Design review of a minibinder against a GIY-YIG domain-containing protein

The target is a GIY-YIG domain-containing protein from the TACK group.

Target sequence: MPYYVYIIQCEGNSFYTGYTRNLNSRMRLHLNGKGARYTKMHRPEKVVYTEELGSIAEAMKREKQIKRLTHCQKLRLAKSQTRLKQHSRKAKIYRDPAQM

Starting binder sequence: SEAEEYEEEVLDEFFDALNDLIDAFRDGGMTMDEVVNELISFFLSAGARSERDIREFLSNAYNFLYYIERGDDKHADYGEYLVRNVQELVRKNQ

Predicted complex (target, then binder):
């Protein structure tokens, strides 16, 4: 069963990092004002990063790592995912988390 | 099946609740006891009756928050144990 870590860009040029088992349903909750406390207080605008992980523990550790990143590092992480999707002949996602 | 769909819904809801409660705990918006009360309320509402299961869940919940407070990655192990406690409860009650 896959688990997901994600970054949402919110109003005021801020980021929210969370984890979920179901990206689509979780994103709908955030967008409808029924998500996390942070995204109720800071309007979510778009998902800028998603990452699939194989276990609960991996997702929780990864979320902690990402929350410690600076705004610039989170932006770089999101941009690297876009470049990999555009470049790939065969989607194989590996990347070093920025500044771990 | 309806049983598998219900299990997935409960687990989705619980995992998302863990995310929200950790955020509140780390931000100082909730105390350890307040978070544990929310976690045990979820477990009871999901049908927990066994004293042994409740004690195990509580132990895992306090260890979970203990390691979060210290910034120790072992919190992830206890997060996994809490989700397993809920999953096993749901399966047992079907």
């Amino acid at each position: 069963m896959p688990y997901y870590v994600y970054i949402i860009q919110c109003e005021g040029n801020s980021f929210y990092t969370g984890y979920t088992r179901n990206l689509n349903s979780r994103m709908r909750l955030h967008l409808n004002g029924k998500g996390a406390r942070y995204t109720k207080m800071h309007r979510p605008e778009k998902v800028v990063y998603t990452e699939e992980l194989g276990s609960i523990a991996e997702a929780m550790k990864r979320e902690k790592q990402i929350k410690r990143l600076t705004h610039c590092q989170k932006l770089r992480l999101a941009k690297s995912q876009t470049r990999l999707k555009q470049h790939s002949r065969k989607a194989k996602i590996y990347r070093d988390p920025a500044q771990m | 099946s309806e049983a598998e769909e219900y299990e997935e819904e409960v687990l989705d809801e619980f995992f998302d609740a863990l995310n929200d409660l950790i955020d509140a705990f780390r931000d100082g918006g909730m105390t350890m006891d307040e978070v544990v009360n929310e976690l045990i309320s979820f477990f009871l509402s999901a049908g927990a009756r066994s004293e042994r299961d409740i004690r195990e869940f509580l132990s895992n919940a306090y260890n979970f928050l203990y390691y979060i407070e210290r910034g120790d990655d072992k919190h992830a192990d206890y997060g996994e144990y809490l989700v397993r406690n809920v999953q096993e409860l749901v399966r047992k009650n079907q």

Every structure and binding effect described here is computed rather than measured.

1. The first mutant changes binder Asp16 to Tyr in helix 1, where the aspartate hydrogen-bonds to target Thr20 and rests against target Arg26. With this swap, predicted binding goes down. The tyrosine reaches the backbone of target Lys34 and Gly35, but binder Leu11 and Asp12 lose target Arg21, suggesting that the ring disturbs the helix's fit. The starting design remains the current lead.

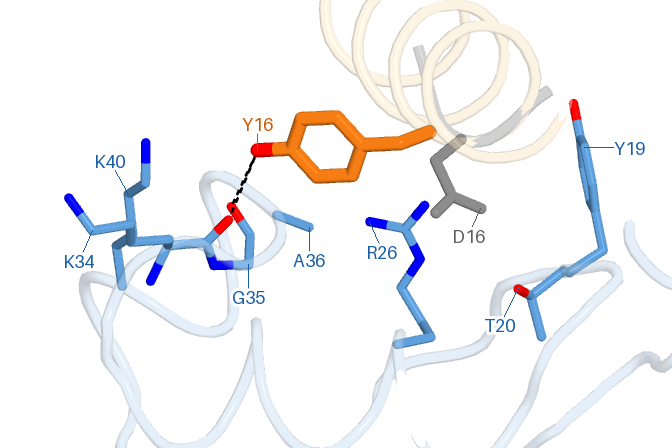
Binder Asp16 to Tyr, with the old side chain gray, the new one orange, and target residues including Thr20, Arg26, Lys34 and Gly35 blue. Only one of the repeated predictions is pictured each time, with dashes for its possible hydrogen bonds; the description keeps to bonds found in a majority of the models.

2. Binder Leu11 to Met and Ile22 to Tyr come together in helix 1. The leucine lies against target Arg21, and the isoleucine grazes target Tyr19. Following these swaps, modelled binding is reduced. The methionine keeps that contact and the tyrosine settles on target Tyr19, but binder Glu8 loses its salt bridge and binder Phe15 leaves target Met60. Crowding by the new ring is possible, though this pair cannot separate the swaps.

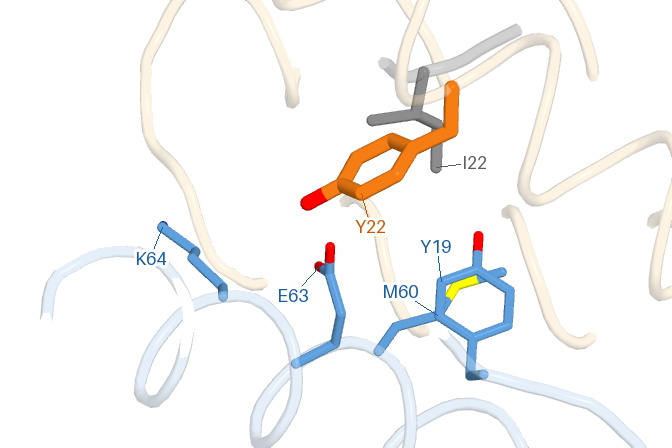
Binder Ile22 to Tyr, near target Tyr19, Met60, Glu63 and Lys64.

3. This mutant combines binder Arg26 to Gly in helix 1 with Phe64 to Ile in helix 3. The arginine forms a salt bridge with target Glu63 near the like-charged Lys67, while the phenylalanine covers target Met60. The resulting sequence is predicted to bind far more loosely. No reliable pose emerges, so a glycine-weakened helix and lost aromatic packing are only conjectures.

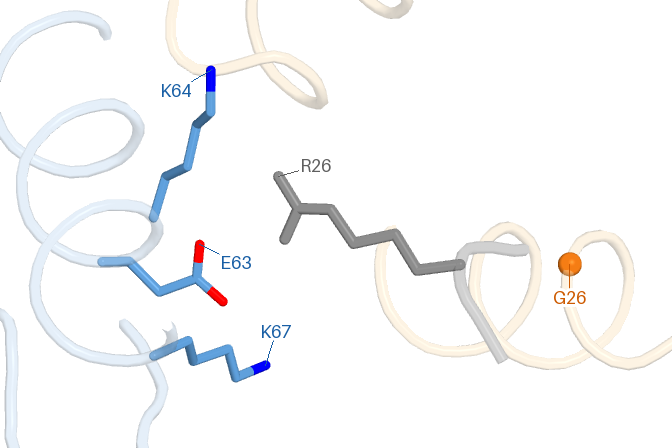
Binder Arg26 to Gly, laid onto the earlier design's pose beside target Glu63, Lys64 and Lys67.

4. Binder His75 to Gln alters a helix 4 residue that brushes target Met60 and Lys64. For this mutant, computed affinity declines. The glutamine retains only a faint contact with target Lys64, and binder Leu18 comes off target Met60. The histidine may help organize the packing around that methionine.

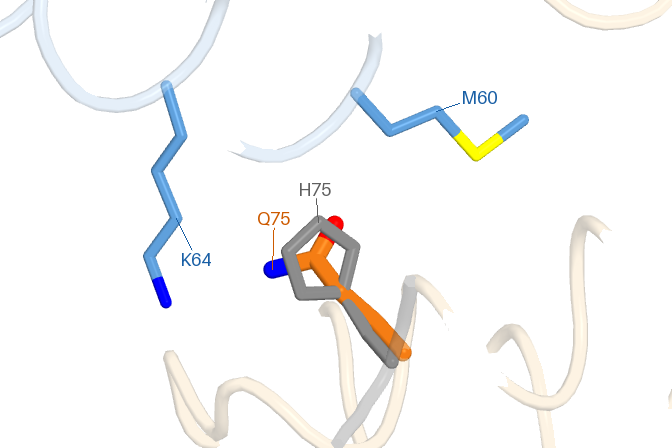
Binder His75 to Gln, near target Met60 and Lys64.

5. Binder Leu18 to Phe enlarges a helix 1 side chain resting on target Met60. If this swap is applied, binding is expected to go down. The ring adds contact with target Tyr19, but binder Phe15 loses target Met60, and both salt bridges to target Arg21 disappear. The extra bulk probably displaces its neighbours.

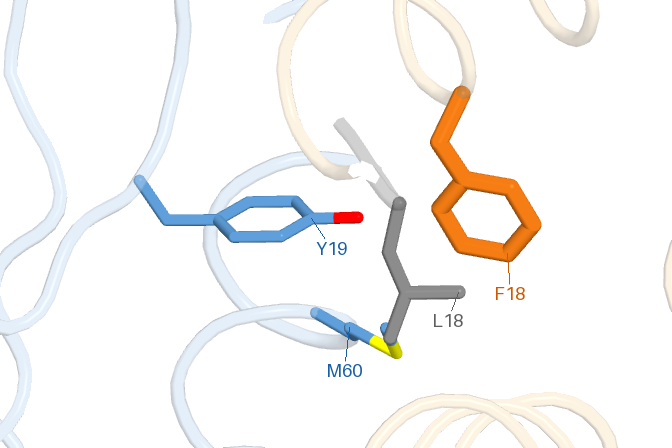
Binder Leu18 to Phe, beside target Tyr19 and Met60.

6. Binder Asn19 to Arg in helix 1 accompanies Gly79 to Asp in helix 4. The asparagine hydrogen-bonds to target Tyr16 and the backbone of target Tyr19, while the glycine skims target Ile56 and Met60. Following the swaps, predicted binding is sharply reduced. The binder cannot be placed with confidence. Arginine may be too long for this strand surface, or aspartate may bring charge against a nonpolar patch.

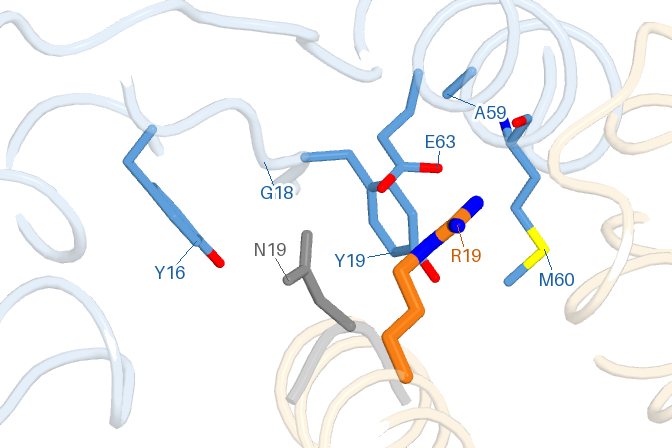
Binder Asn19 to Arg, laid onto the earlier design's pose near target Tyr16, Gly18 and Tyr19.

7. Binder Phe15 to Leu and Ile22 to Ala both trim helix 1. The phenylalanine spans target Tyr3, Tyr19, Thr20, Arg21, Ile56 and Met60, whereas the isoleucine just reaches target Tyr19. This sequence is modelled to bind more tightly and becomes the current lead. The leucine keeps all those partners except target Met60, which binder His75 now covers, and the alanine makes no lasting contact. Reduced bulk at either position may ease the fit.

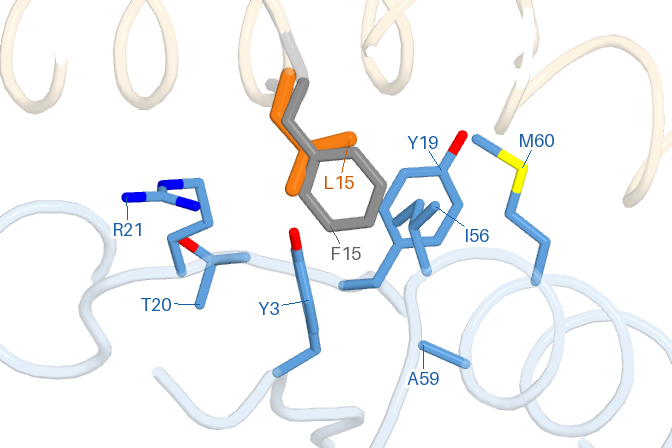
Binder Phe15 to Leu, among target Tyr3, Tyr19, Thr20, Arg21, Ile56 and Met60.

8. Binder His75 to Trp changes a residue now lying against target Met60 and Lys64. For this mutant, predicted affinity declines steeply. The tryptophan also reaches target Lys61, but the pose shifts, and binder Leu15 loses target Tyr3 and Thr20. The larger ring seems to lever helix 1 out of position.

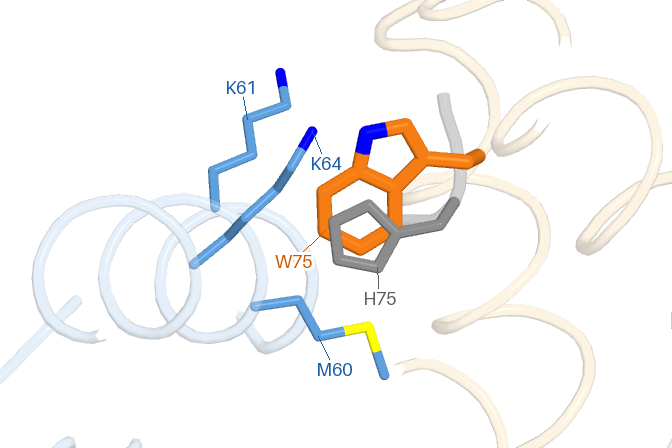
Binder His75 to Trp, beside target Met60, Lys61 and Lys64.

9. Binder Asn19 to Tyr replaces an amide that nestles against target Tyr19 and hydrogen-bonds to its backbone. With this swap, computed binding goes far down. No dependable pose is found, but a plausible reading is that the strand leaves too little room for a large side chain.

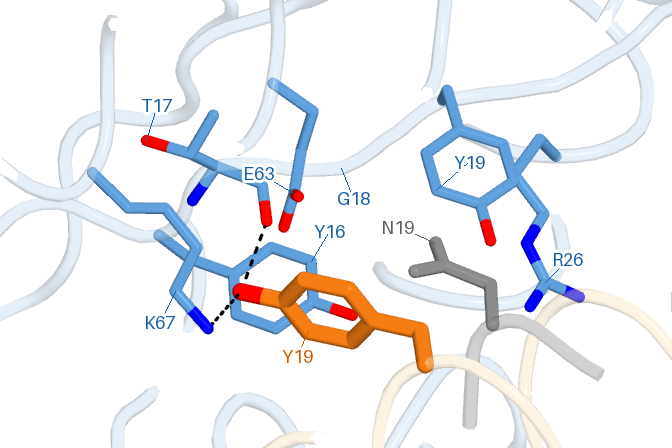
Binder Asn19 to Tyr, with target Tyr16, Gly18, Tyr19, Arg26 and Glu63.

10. Binder Asp23 to Asn in helix 1 is paired with His75 to Phe. The aspartate hydrogen-bonds to target Tyr16 and bridges to Lys67 near Glu63, and the histidine contacts target Met60 and Lys64. Following these swaps, modelled binding is reduced. The phenylalanine preserves the histidine's contacts, while the asparagine merely leans on target Lys67 and other polar links along helix 1 break. The lost charge is a likely contributor, though it is not tested alone.

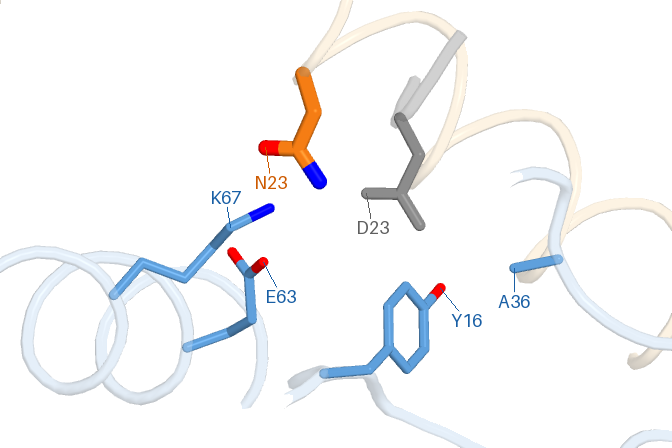
Binder Asp23 to Asn, near target Tyr16, Ala36, Glu63 and Lys67.

11. Binder Asp72 to Asn neutralizes a loop residue in glancing contact with target Lys64. The sequence is predicted to bind about as tightly as the current lead, and the swap is not kept. The asparagine's contact is just as faint, so this charge probably contributes little.

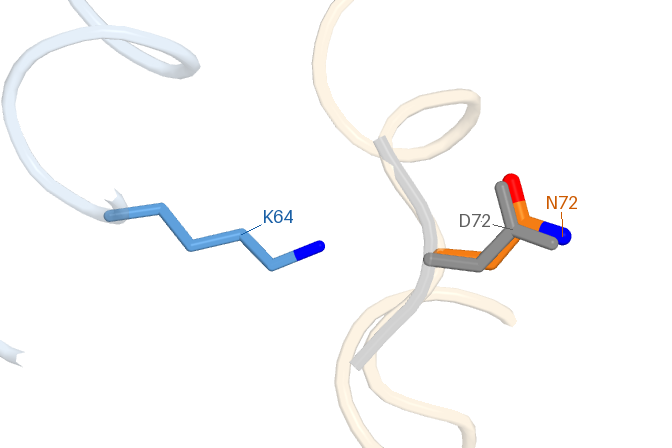
Binder Asp72 to Asn, near target Lys64.

12. Binder Phe64 to Tyr and His75 to Asn change two residues lying on target Met60, with the histidine also meeting target Lys64. For this mutant, computed affinity declines greatly. Both new side chains only skim the target, and binder Asp16 and Asn19 lose their hydrogen bonds to target Thr20 and Tyr19, respectively. Together the swaps may leave the methionine poorly covered.

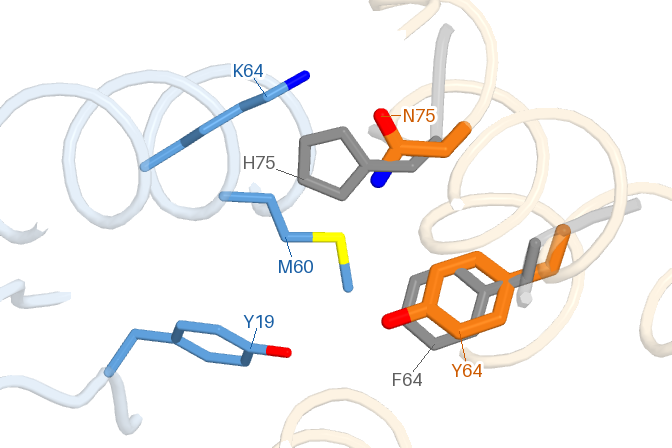
Binder His75 to Asn and Phe64 to Tyr, near target Tyr19, Met60 and Lys64.

13. Binder Leu15 to Phe comes with binder Arg26 to Ala. The leucine touches target Tyr3, Tyr19, Thr20, Arg21 and Ile56, and the arginine pairs with target Glu63 close to Lys67. With both applied, predicted binding goes up, and this mutant becomes the current lead. The phenylalanine regains target Met60, while the alanine has no stable contact. Relief of repulsion from target Lys67 may outweigh the lost salt bridge, with alanine preserving the helix better than glycine, but neither swap is isolated.

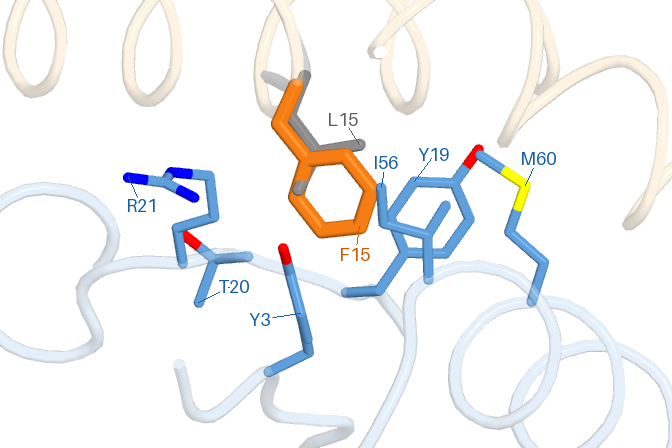
Binder Leu15 to Phe, among target Tyr3, Tyr19, Thr20, Arg21, Ile56 and Met60.

14. Binder Phe15 to Val shrinks the side chain stretching from target Tyr3, Tyr19, Thr20 and Arg21 across to Ile56 and Met60. Following this swap, modelled binding is enhanced, and the current lead takes on the valine. It keeps the first group of partners and gives up target Ile56 and Met60. A compact nonpolar residue may seat the helix more comfortably, though the contacts alone do not explain the gain.

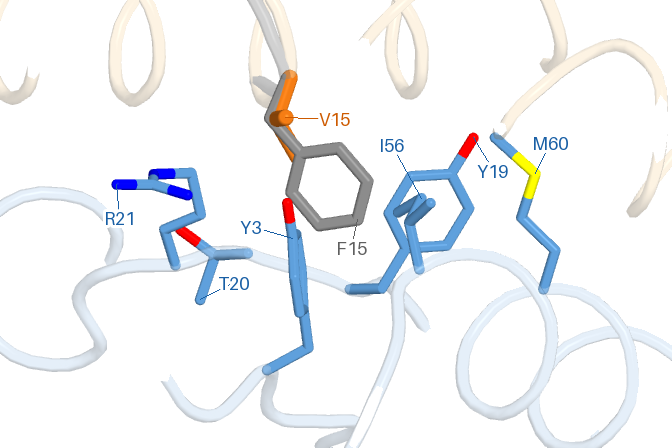
Binder Phe15 to Val, among target Tyr3, Tyr19, Thr20, Arg21, Ile56 and Met60.

15. Binder Asn19 to Ser joins His75 to Asn. The old asparagine hydrogen-bonds to target Arg26, Glu63 and the Tyr19 backbone, and the histidine rests on target Lys64. This sequence is expected to bind with roughly unchanged tightness and is not adopted. The serine still touches target Tyr19, and binder Asn75 hydrogen-bonds to target Lys64. Serine is apparently small enough to fit, and the new bond may offset those lost.

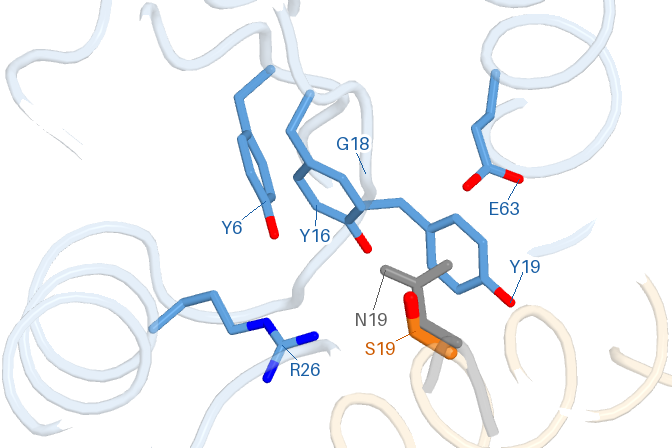
Binder Asn19 to Ser, near target Tyr16, Tyr19, Arg26 and Glu63.

16. Binder Leu18 to Tyr puts a ring where leucine meets target Met60. For this mutant, predicted affinity declines. The tyrosine adds target Tyr19 and Ile56, but binder Val15 loses target Thr20 and binder Glu80 loses target Ala57. As with phenylalanine here, local gains seem to cost fit elsewhere.

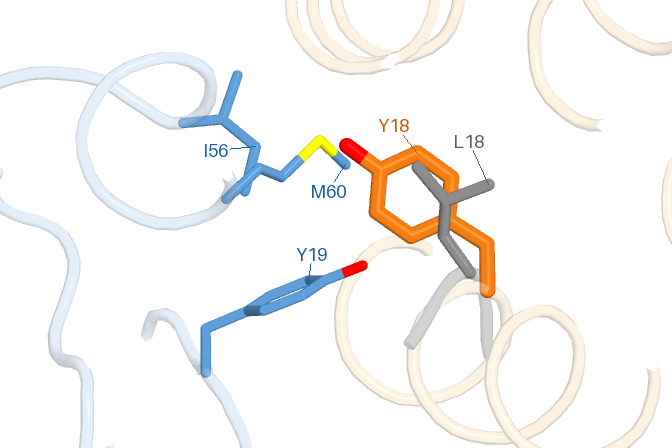
Binder Leu18 to Tyr, beside target Tyr19, Ile56 and Met60.

17. Binder Arg52 to Asp reverses a helix 3 charge that has no persistent target contact. With this swap, computed binding stays about flat, and the current lead stands. The aspartate is also off the interface, which probably explains the tolerance. A salt bridge appears between binder Asp27 and target Arg37 without evident benefit.

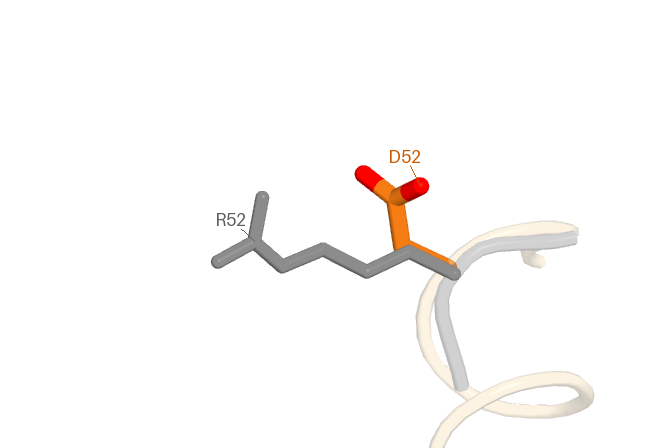
Binder Arg52 to Asp, with no target residue close enough to draw.

18. Binder Val15 to Asn is combined with Asp73 to Leu in helix 4. The valine sits against target Tyr3, Tyr19, Thr20 and Arg21, and the aspartate touches target Lys61 and bridges to Lys64. Following these swaps, predicted binding is greatly reduced. The asparagine retains only target Tyr19, and nearby hydrogen bonds break. The leucine touches both lysines but cannot pair with their charge. Lost nonpolar packing and the missing salt bridge could both contribute.

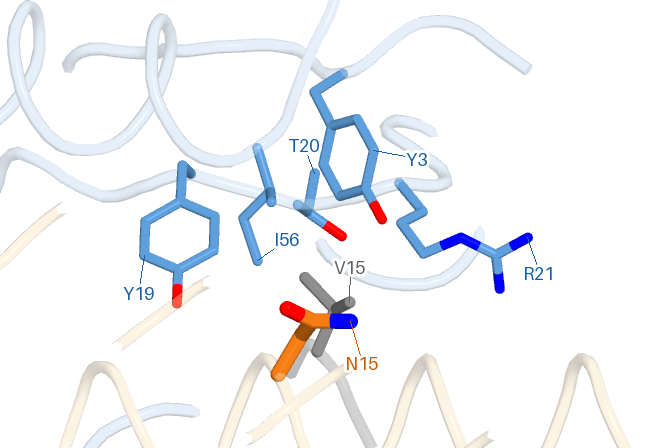
Binder Val15 to Asn, near target Tyr3, Tyr19, Thr20, Arg21 and Ile56.

19. Binder Leu11 to Met, now alone, changes a side chain lying along target Arg21. The sequence is modelled to bind about as tightly as before, and the swap is not kept. Methionine makes the same contact, which hints that binder Ile22 to Tyr is the costly swap in the second mutant, although the backgrounds differ.

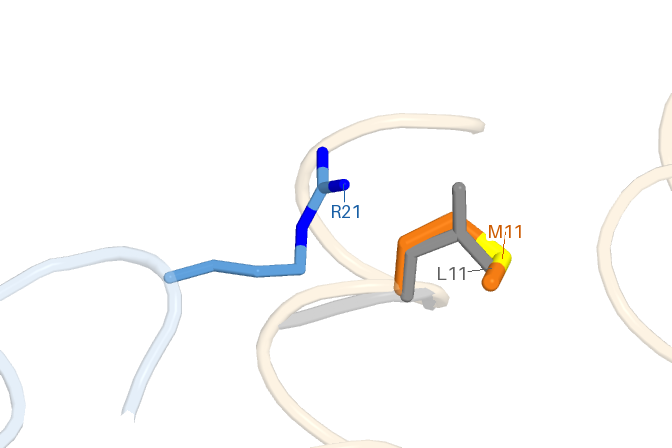
Binder Leu11 to Met, beside target Arg21.

The best design overall is mutant 14, which differs from the start by Phe15 to Val, Ile22 to Ala and Arg26 to Ala. It is predicted to bind far better than the start, with a confidently modelled interface.

Final binder sequence: SEAEEYEEEVLDEFVDALNDLADAFADGGMTMDEVVNELISFFLSAGARSERDIREFLSNAYNFLYYIERGDDKHADYGEYLVRNVQELVRKNQ

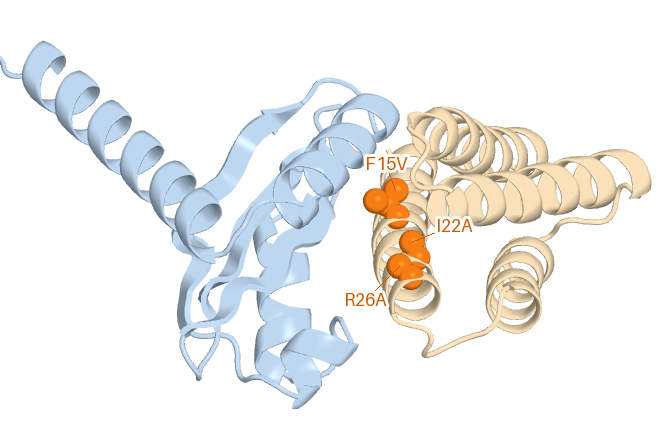
The final complex, with the target pale blue, the binder pale orange, and side chains that differ from the start as orange spheres.

The predictions favor compact side chains where binder helix 1 meets the target's strands. Binder position 15 suits a small nonpolar residue, with valine ahead of phenylalanine. Position 19 suits a small polar one, such as the asparagine that bonds to the backbone of target Tyr19. Alanine is favored at binder positions 22 and 26, though each is tested only alongside another swap. Binder Leu18 and Phe64 cover target Met60, His75 lies on target Lys64, and binder Ala76, Glu80 and Val83 meet the patch around target Ile56 and Ala57.

Around this core, the modelled interface pairs binder acids with target bases: Glu8 and Asp12 with target Arg21, Asp16 and Asp20 with target Arg26, Asp23 with target Lys67, and Asp73 with target Lys64. The predictions disfavor tyrosine at binder position 16, aromatic rings at 18, large residues at 19, and tryptophan or glutamine at 75. Paired swaps also caution against a polar residue at 15, replacing Phe64, or neutralizing Asp23 or Asp73.